Researcher: The target is a DUF4402 domain-containing protein from Caulobacteraceae.

Target sequence: MRSSWVVVAVMALLSLAACERRDAATPTSTPEATFQHRLSGDISGDYRPTGDASIQPVASLFIGQVEAFAAWEGGSRASPPLILSLTGPQGEVTVLPDAYVVTDDRIQMRGSAPGMGPVELSARIDQGALATARRNLGDQTPVVTGTVSVNGRRTSFTLSWWGGD

Starting binder: GRLPPEEAERRFEEIMDEMDRAFEENPAEERRNGPSPASAAALLAAIAPLAERLEALAELVPEDSTVRAQVGFDRDWLRRMRERLQR

Computed backbone of the complex, before any changes:
Amino acid sequence: MRSSWVVVAVMALLSLAACERRDAATPTSTPEATFQHRLSGDISGDYRPTGDASIQPVASLFIGQVEAFAAWEGGSRASPPLILSLTGPQGEVTVLPDAYVVTDDRIQMRGSAPGMGPVELSARIDQGALATARRNLGDQTPVVTGTVSVNGRRTSFTLSWWGGD
Amino acid sequence: GRLPPEEAERRFEEIMDEMDRAFEENPAEERRNGPSPASAAALLAAIAPLAERLEALAELVPEDSTVRAQVGFDRDWLRRMRERLQR
């Protein structure tokens, strides 16, 4: 006789908890991806390792035209303004930006490499070397110099301007 | 007052140059062996004052400035690095 009472009370209590745990209105300030550029010149093109590529994790960096940055920041995903290629254990891995801040002097980019983890890149742009490379095809003076972190493991890299977009 | 944009950019790049030197002088991630706890701690100690200087610089610029966004990017990156190195 007493057991019937307890069972009824338990069933009533379970029906209310689910709604409050799945509150879609929990406003986690999801950190919005920061996509920002401040460019006065043209830094677009293909950037490839200076010297011996076999000792660097960066296989290439593509930088789009300023319009690609503006379009990406406006929500377009058709033409990535940054495409990073890394050498991984299964071959090259493409990394698209989850965040970036790009100026005439520096590229800062964050993304994820499938099978390798979080990627962070920070590199200085040498505008003088870039101007020289644009005038003198085949110039291998380093233009982009910095570090890339893959799952917390930081490695230095240098890139030359291979050619325009 | 607030810093002019060009001065803020110069100070940001000076701090980043010092950050790059700190990483070169405190290699915590080696290809063969990975970081030791002592090497990780030394790197984190070397970059801590530079991170403080980045935050101080951010206080001298408008909220919507490029330098403020760059410092924010570094803050997030350094936090993730610390988490991975300290386990």

Modeller: All structures and outcomes here are computed, not measured.

Researcher: Is A to E at binder position 69 predicted to improve on the start?

Modeller: No, it is a large setback. A69, in helix 3, only grazes target Q36 and V101. With glutamate there is no reliable pose, so this spot may not accommodate a longer, charged side chain.

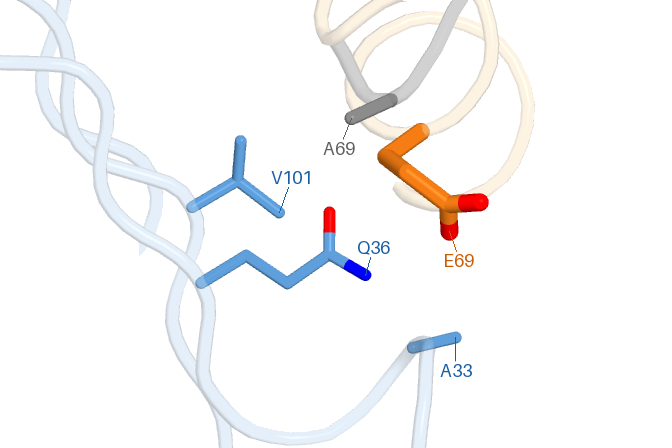
A to E at position 69 near target Q36 and V101, with the old side chain gray, the new one orange and target residues blue. Here and below, any dashes link polar atoms that lie close in one sampled model; only those that persist from model to model count as bonds in the text.

Researcher: Would E to D at position 13 improve the baseline?

Modeller: No, it is predicted to be worse. From helix 1, E13 forms salt bridges with target R106 and R124. Aspartate, a carbon shorter, reaches only R106. Binder E30 gains a bridge to target R153, apparently without compensating.

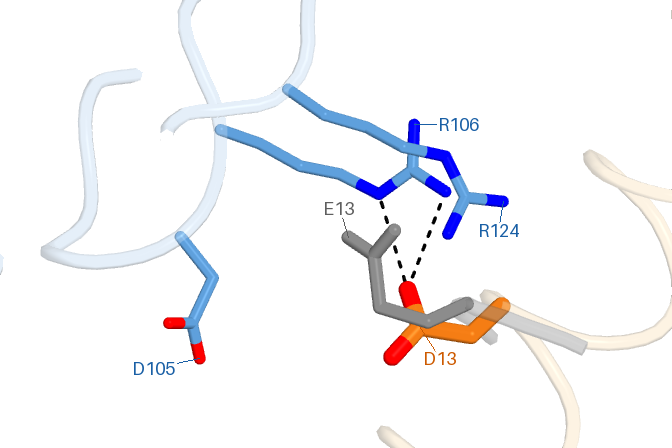
E to D at position 13, with target R106 and R124.

Researcher: Could F to Y at position 73 boost predicted affinity?

Modeller: No, it falls sharply. F73, in helix 3, rests against target strand residues A99, Y100, Q108, M109 and R110. Tyrosine hydrogen-bonds to the M109 backbone but loses A99 and Y100, while binder F12 leaves target R106. The hydroxyl may unseat the ring.

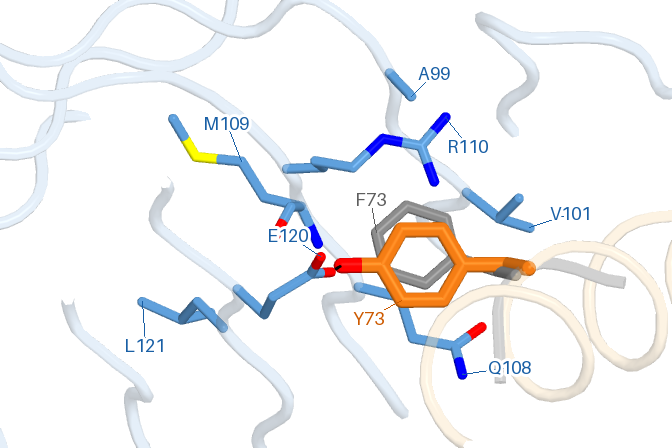
F to Y at position 73, with target A99, Q108, M109 and R110.

Researcher: Can I order R to P at position 80 without expecting weaker binding?

Modeller: No, predicted binding drops. Binder R80 pairs with target E120, despite the like charge of target R110 nearby. Proline makes no lasting contact and may distort helix 3. Binder E13 and D17 also lose their bridges to target R124.

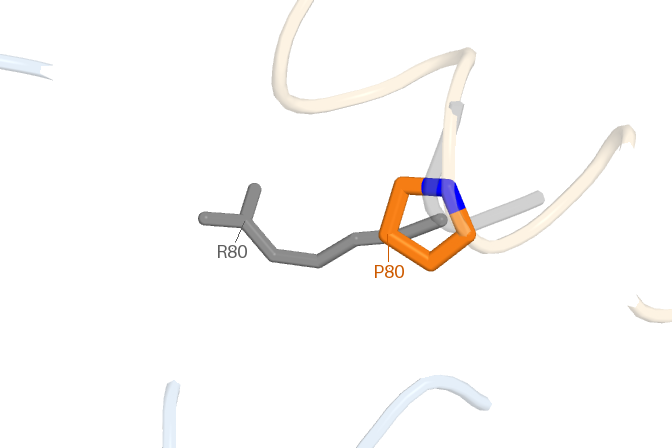
R to P at position 80, with the old binder laid onto the new pose and no target residue close enough to draw.

Researcher: Do G to L at position 72 and D to E at position 74 leave predicted binding intact?

Modeller: Yes, and they improve it, becoming the new baseline. Both sit in helix 3, where neither residue at 72 steadily touches the target. E74 keeps aspartate's hydrogen bond to target Q108 and reaches S122 too. Binder D20, A69 and Q70 gain contacts with target R154, V101 and T103 respectively, while binder D76 loses its bridge to target R110. Longer reach could help, as could leucine steadying the helix; the swaps cannot be credited separately.

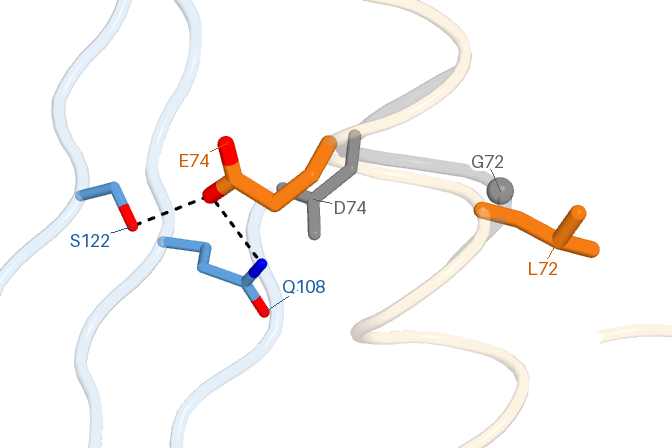
G to L at position 72 and D to E at position 74, with target Q108 and S122.

Researcher: Are M to Q at position 16 and F to H at position 73 a predicted improvement together?

Modeller: No, they are far worse, with no dependable pose. Binder M16, in helix 1, lies against target R106, and F73 covers the patch around target M109. Both replacements are more polar and may pack poorly, but either could be responsible.

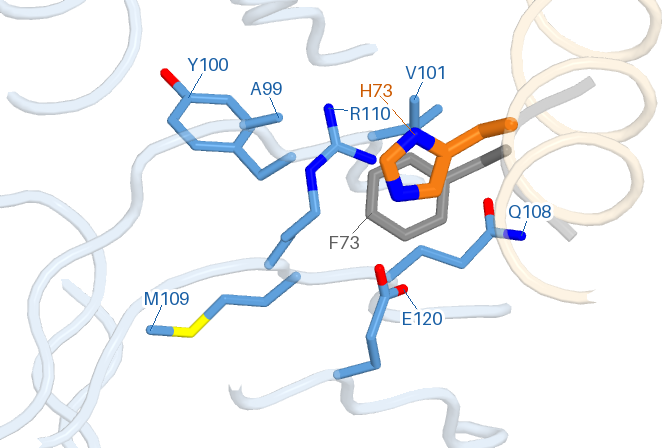
F to H at position 73, laid onto the baseline pose, with target A99, Y100, Q108, M109 and R110.

Researcher: Would F to D at position 12 give us a better design?

Modeller: No, the predicted setback is large. Helix 1's F12 lies against target R106. Aspartate forms a salt bridge there, as does binder E74, but binder E13 and M16 lose R106, and Q70 loses target T103. Added charge apparently cannot replace the ring's packing.

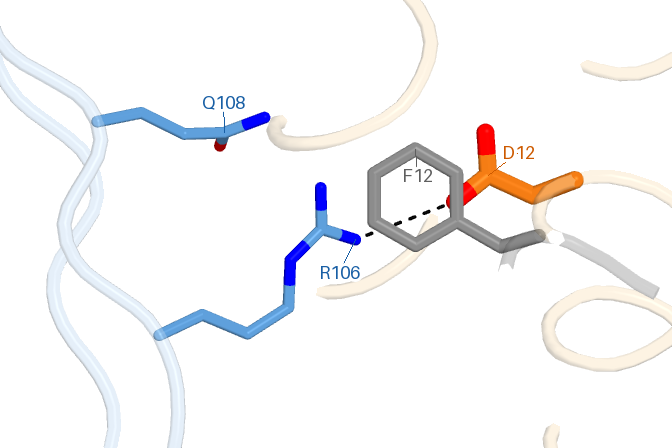
F to D at position 12, with target R106 and Q108.

Researcher: Could E to V at position 13 with Q to H at position 70 strengthen predicted binding?

Modeller: No, it stays about level, and the baseline stands. The pose changes, though. Position 13 trades its bridge to target R106 for packing against R154. Position 70, in helix 3, leaves target T103 and Q108 for T145, S156, F157 and T158, hydrogen-bonding to S156. This says little about either swap in the baseline pose.

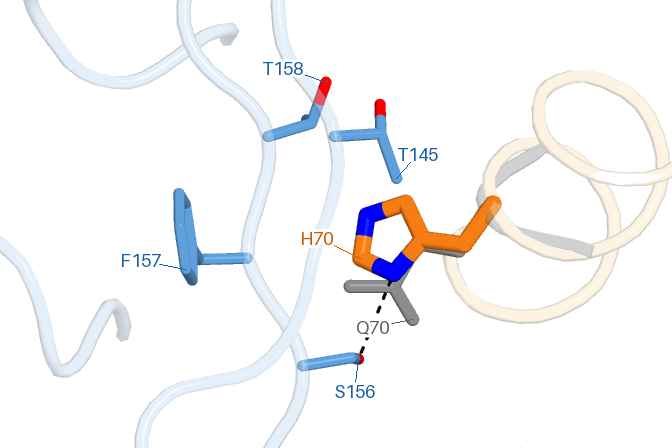
Q to H at position 70, with the old binder laid onto the new pose, beside target T145, S156, F157 and T158.

Researcher: Can I order F to H at position 12 and expect binding to hold?

Modeller: No, it is predicted to weaken. Histidine still lies against target R106, and binder R84 gains target N151, so the contacts don't explain the loss. Given aspartate's result, a nonpolar ring may suit this spot best.

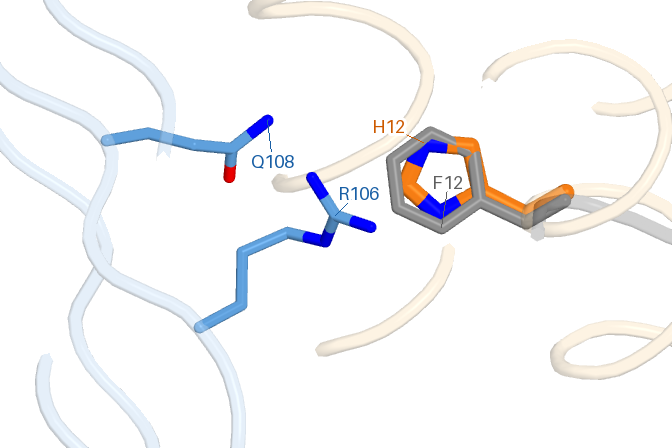
F to H at position 12, with target R106 and Q108.

Researcher: Does E to W at position 74 preserve predicted binding?

Modeller: No, it impairs it severely, and no convincing pose emerges. Binder E74 hydrogen-bonds to target Q108 and S122. Tryptophan cannot accept those bonds and is probably too bulky here.

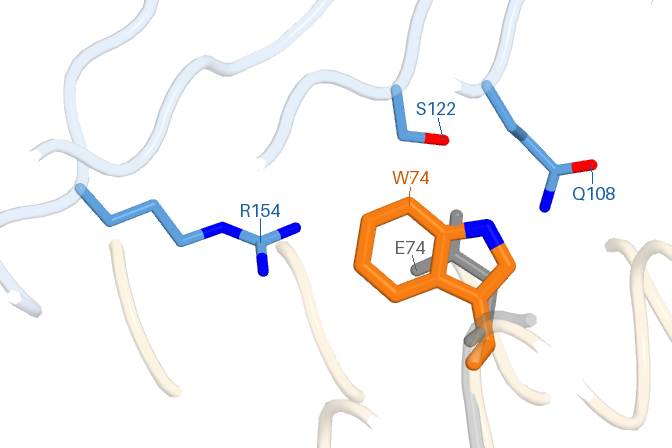
E to W at position 74, laid onto the baseline pose, with target Q108, S122 and R154.

Researcher: Is W to Y at position 77 predicted to beat the baseline?

Modeller: Yes, it is an improvement and carries forward. W77, in helix 3, rests against target E120, S149 and R154. Tyrosine keeps the packing with E120 and S149 and hydrogen-bonds to S149 and R154. A smaller ring with a hydroxyl seems to suit these polar neighbors.

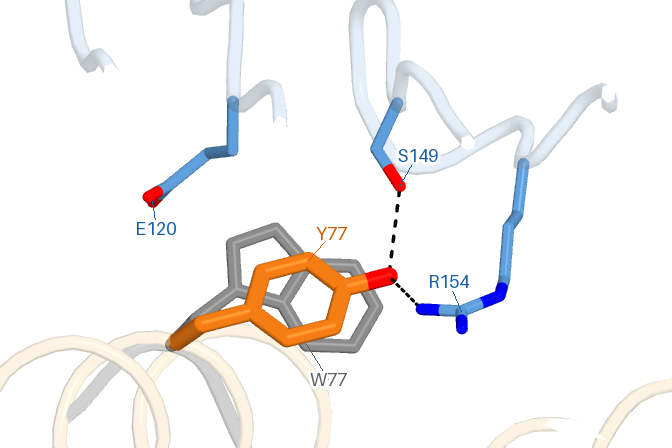
W to Y at position 77, with target E120, S149 and R154.

Researcher: Would F to D at position 23 with F to W at position 73 improve the baseline?

Modeller: No, the pair is a predicted setback. In helix 1, D23 keeps phenylalanine's contact with target R154 and adds a salt bridge, but binder D20 loses its own bridge there. W73 keeps the old contacts and adds target V101. Meanwhile binder Y77 packs against R154 but loses its bond to target S149, and binder M81 leaves target G152. Neither swap can be blamed alone.

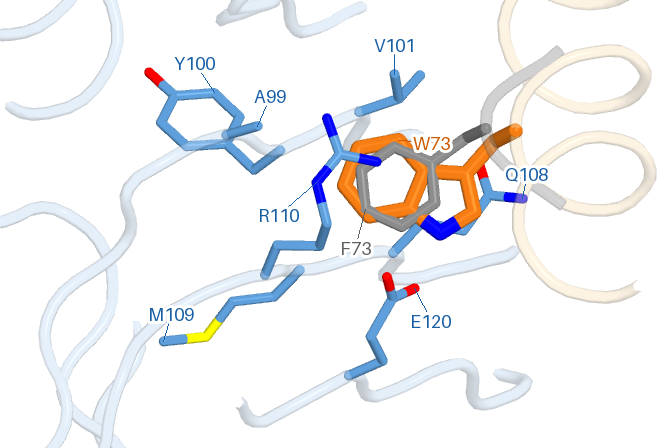
F to W at position 73, with target A99, Y100, V101, Q108, M109 and R110.

Researcher: Could Q to N at position 70 raise predicted affinity?

Modeller: No, it falls steeply. Binder Q70 hydrogen-bonds to target T103 and lies against Q108, which it also bonds through the backbone. Asparagine bonds to target R154 in a different pose, perhaps being too short to hold the original one.

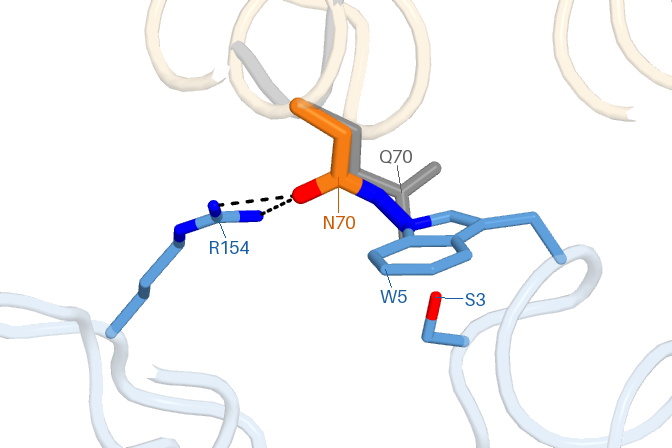
Q to N at position 70, with the old binder laid onto the new pose, beside target S3, W5 and R154.

Researcher: Can I order Q to Y at position 70 with no expected loss?

Modeller: No, predicted binding declines. Tyrosine keeps the backbone bond to target Q108 and leans on V101 and R106, but gives up the T103 bond. Binder M16 also loses target R106, and Y77 its bond to target S149, suggesting the ring disturbs the wider fit.

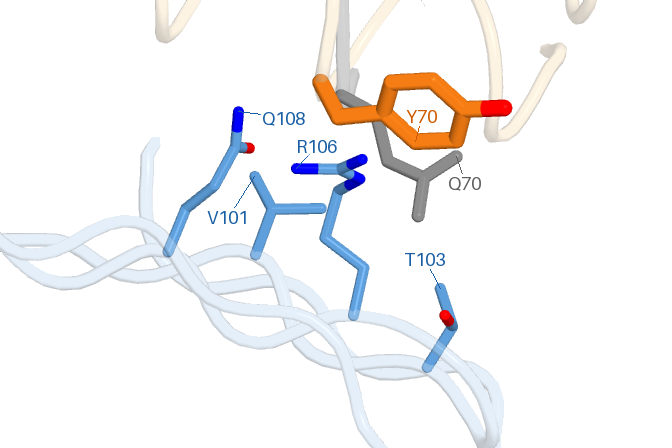
Q to Y at position 70, with target V101, T103, R106 and Q108.

Researcher: Do P to E at position 27 and R to L at position 80 leave predicted binding intact?

Modeller: No, they impair it. Binder position 27, in a loop, has no lasting target contact either way. Leucine only brushes target E120, losing arginine's salt bridge and its packing against target R110, and binder Q70 loses target T103. As with proline, the missing bridge may matter, though the loop swap could contribute.

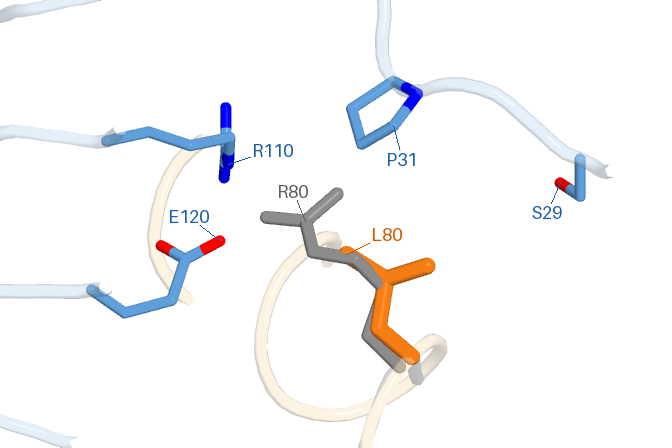
R to L at position 80, with target R110 and E120.

Researcher: Is F to L at position 73 a predicted improvement?

Modeller: No, it is much worse, with no trustworthy pose. Leucine is nonpolar but presumably lacks the broad, flat face that phenylalanine lays across target A99, Y100 and Q108 to R110.

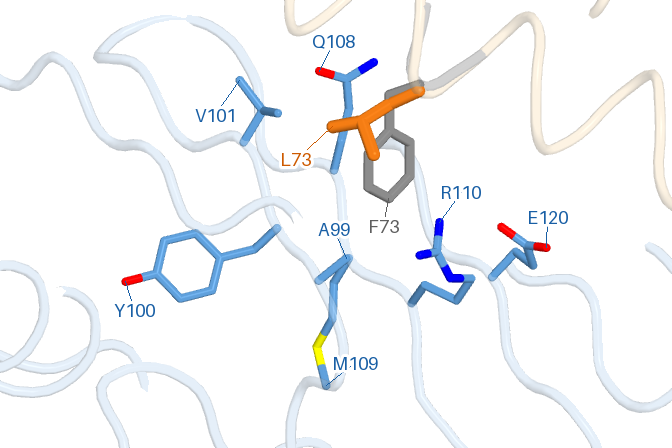
F to L at position 73, laid onto the baseline pose, with target A99, Y100, Q108, M109 and R110.

Researcher: Would F to N at position 73 make a better design?

Modeller: No, it is a large predicted setback. The pose changes, and asparagine touches target G146, hydrogen-bonding to its backbone. A small polar side chain probably cannot anchor on phenylalanine's patch.

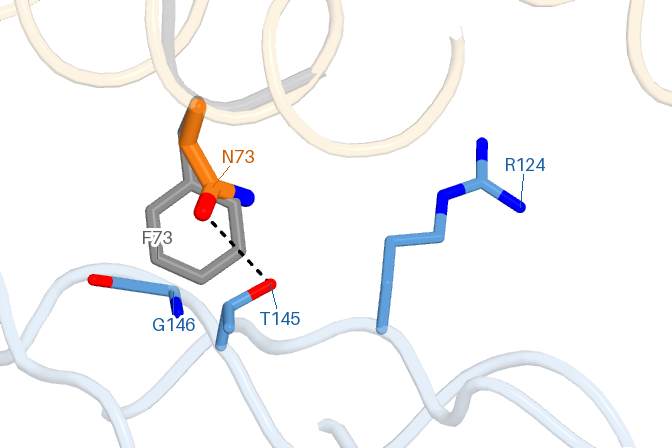
F to N at position 73, with the old binder laid onto the new pose, beside target R124, T145 and G146.

Researcher: Which design is best overall, and what does this target want?

Modeller: The best carries G to L at position 72, D to E at position 74 and W to Y at position 77. It is predicted to be far better than the start, with a confidently modelled interface.

Final binder: GRLPPEEAERRFEEIMDEMDRAFEENPAEERRNGPSPASAAALLAAIAPLAERLEALAELVPEDSTVRAQVLFERDYLRRMRERLQR

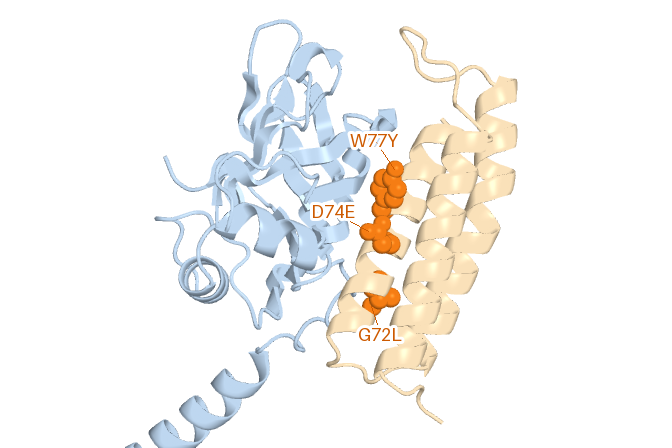
The final complex, with the target pale blue, the binder pale orange and side chains that differ from the start as orange spheres.

Modeller: The predictions favor a binder that lays helices 1 and 3 across the target's arginine-rich strands. On helix 3, they favor phenylalanine at 73 against the patch around target M109, and small alanine at 69 beside V101. Polar partners surround these: glutamine at 70 for target T103 and Q108, glutamate at 74 for Q108 and S122 (introduced alongside leucine at 72), tyrosine at 77 for S149 and R154, and arginine at 80 for E120.

On helix 1, the favored design packs F12 and M16 against target R106 and F23 against R154, while E13, D17 and D20 pair with target R106, R124 and R154. The predictions argue against replacing F73, making position 12 polar, shortening 13 or 70, putting glutamate at 69 or tryptophan at 74, and removing the charge at 80.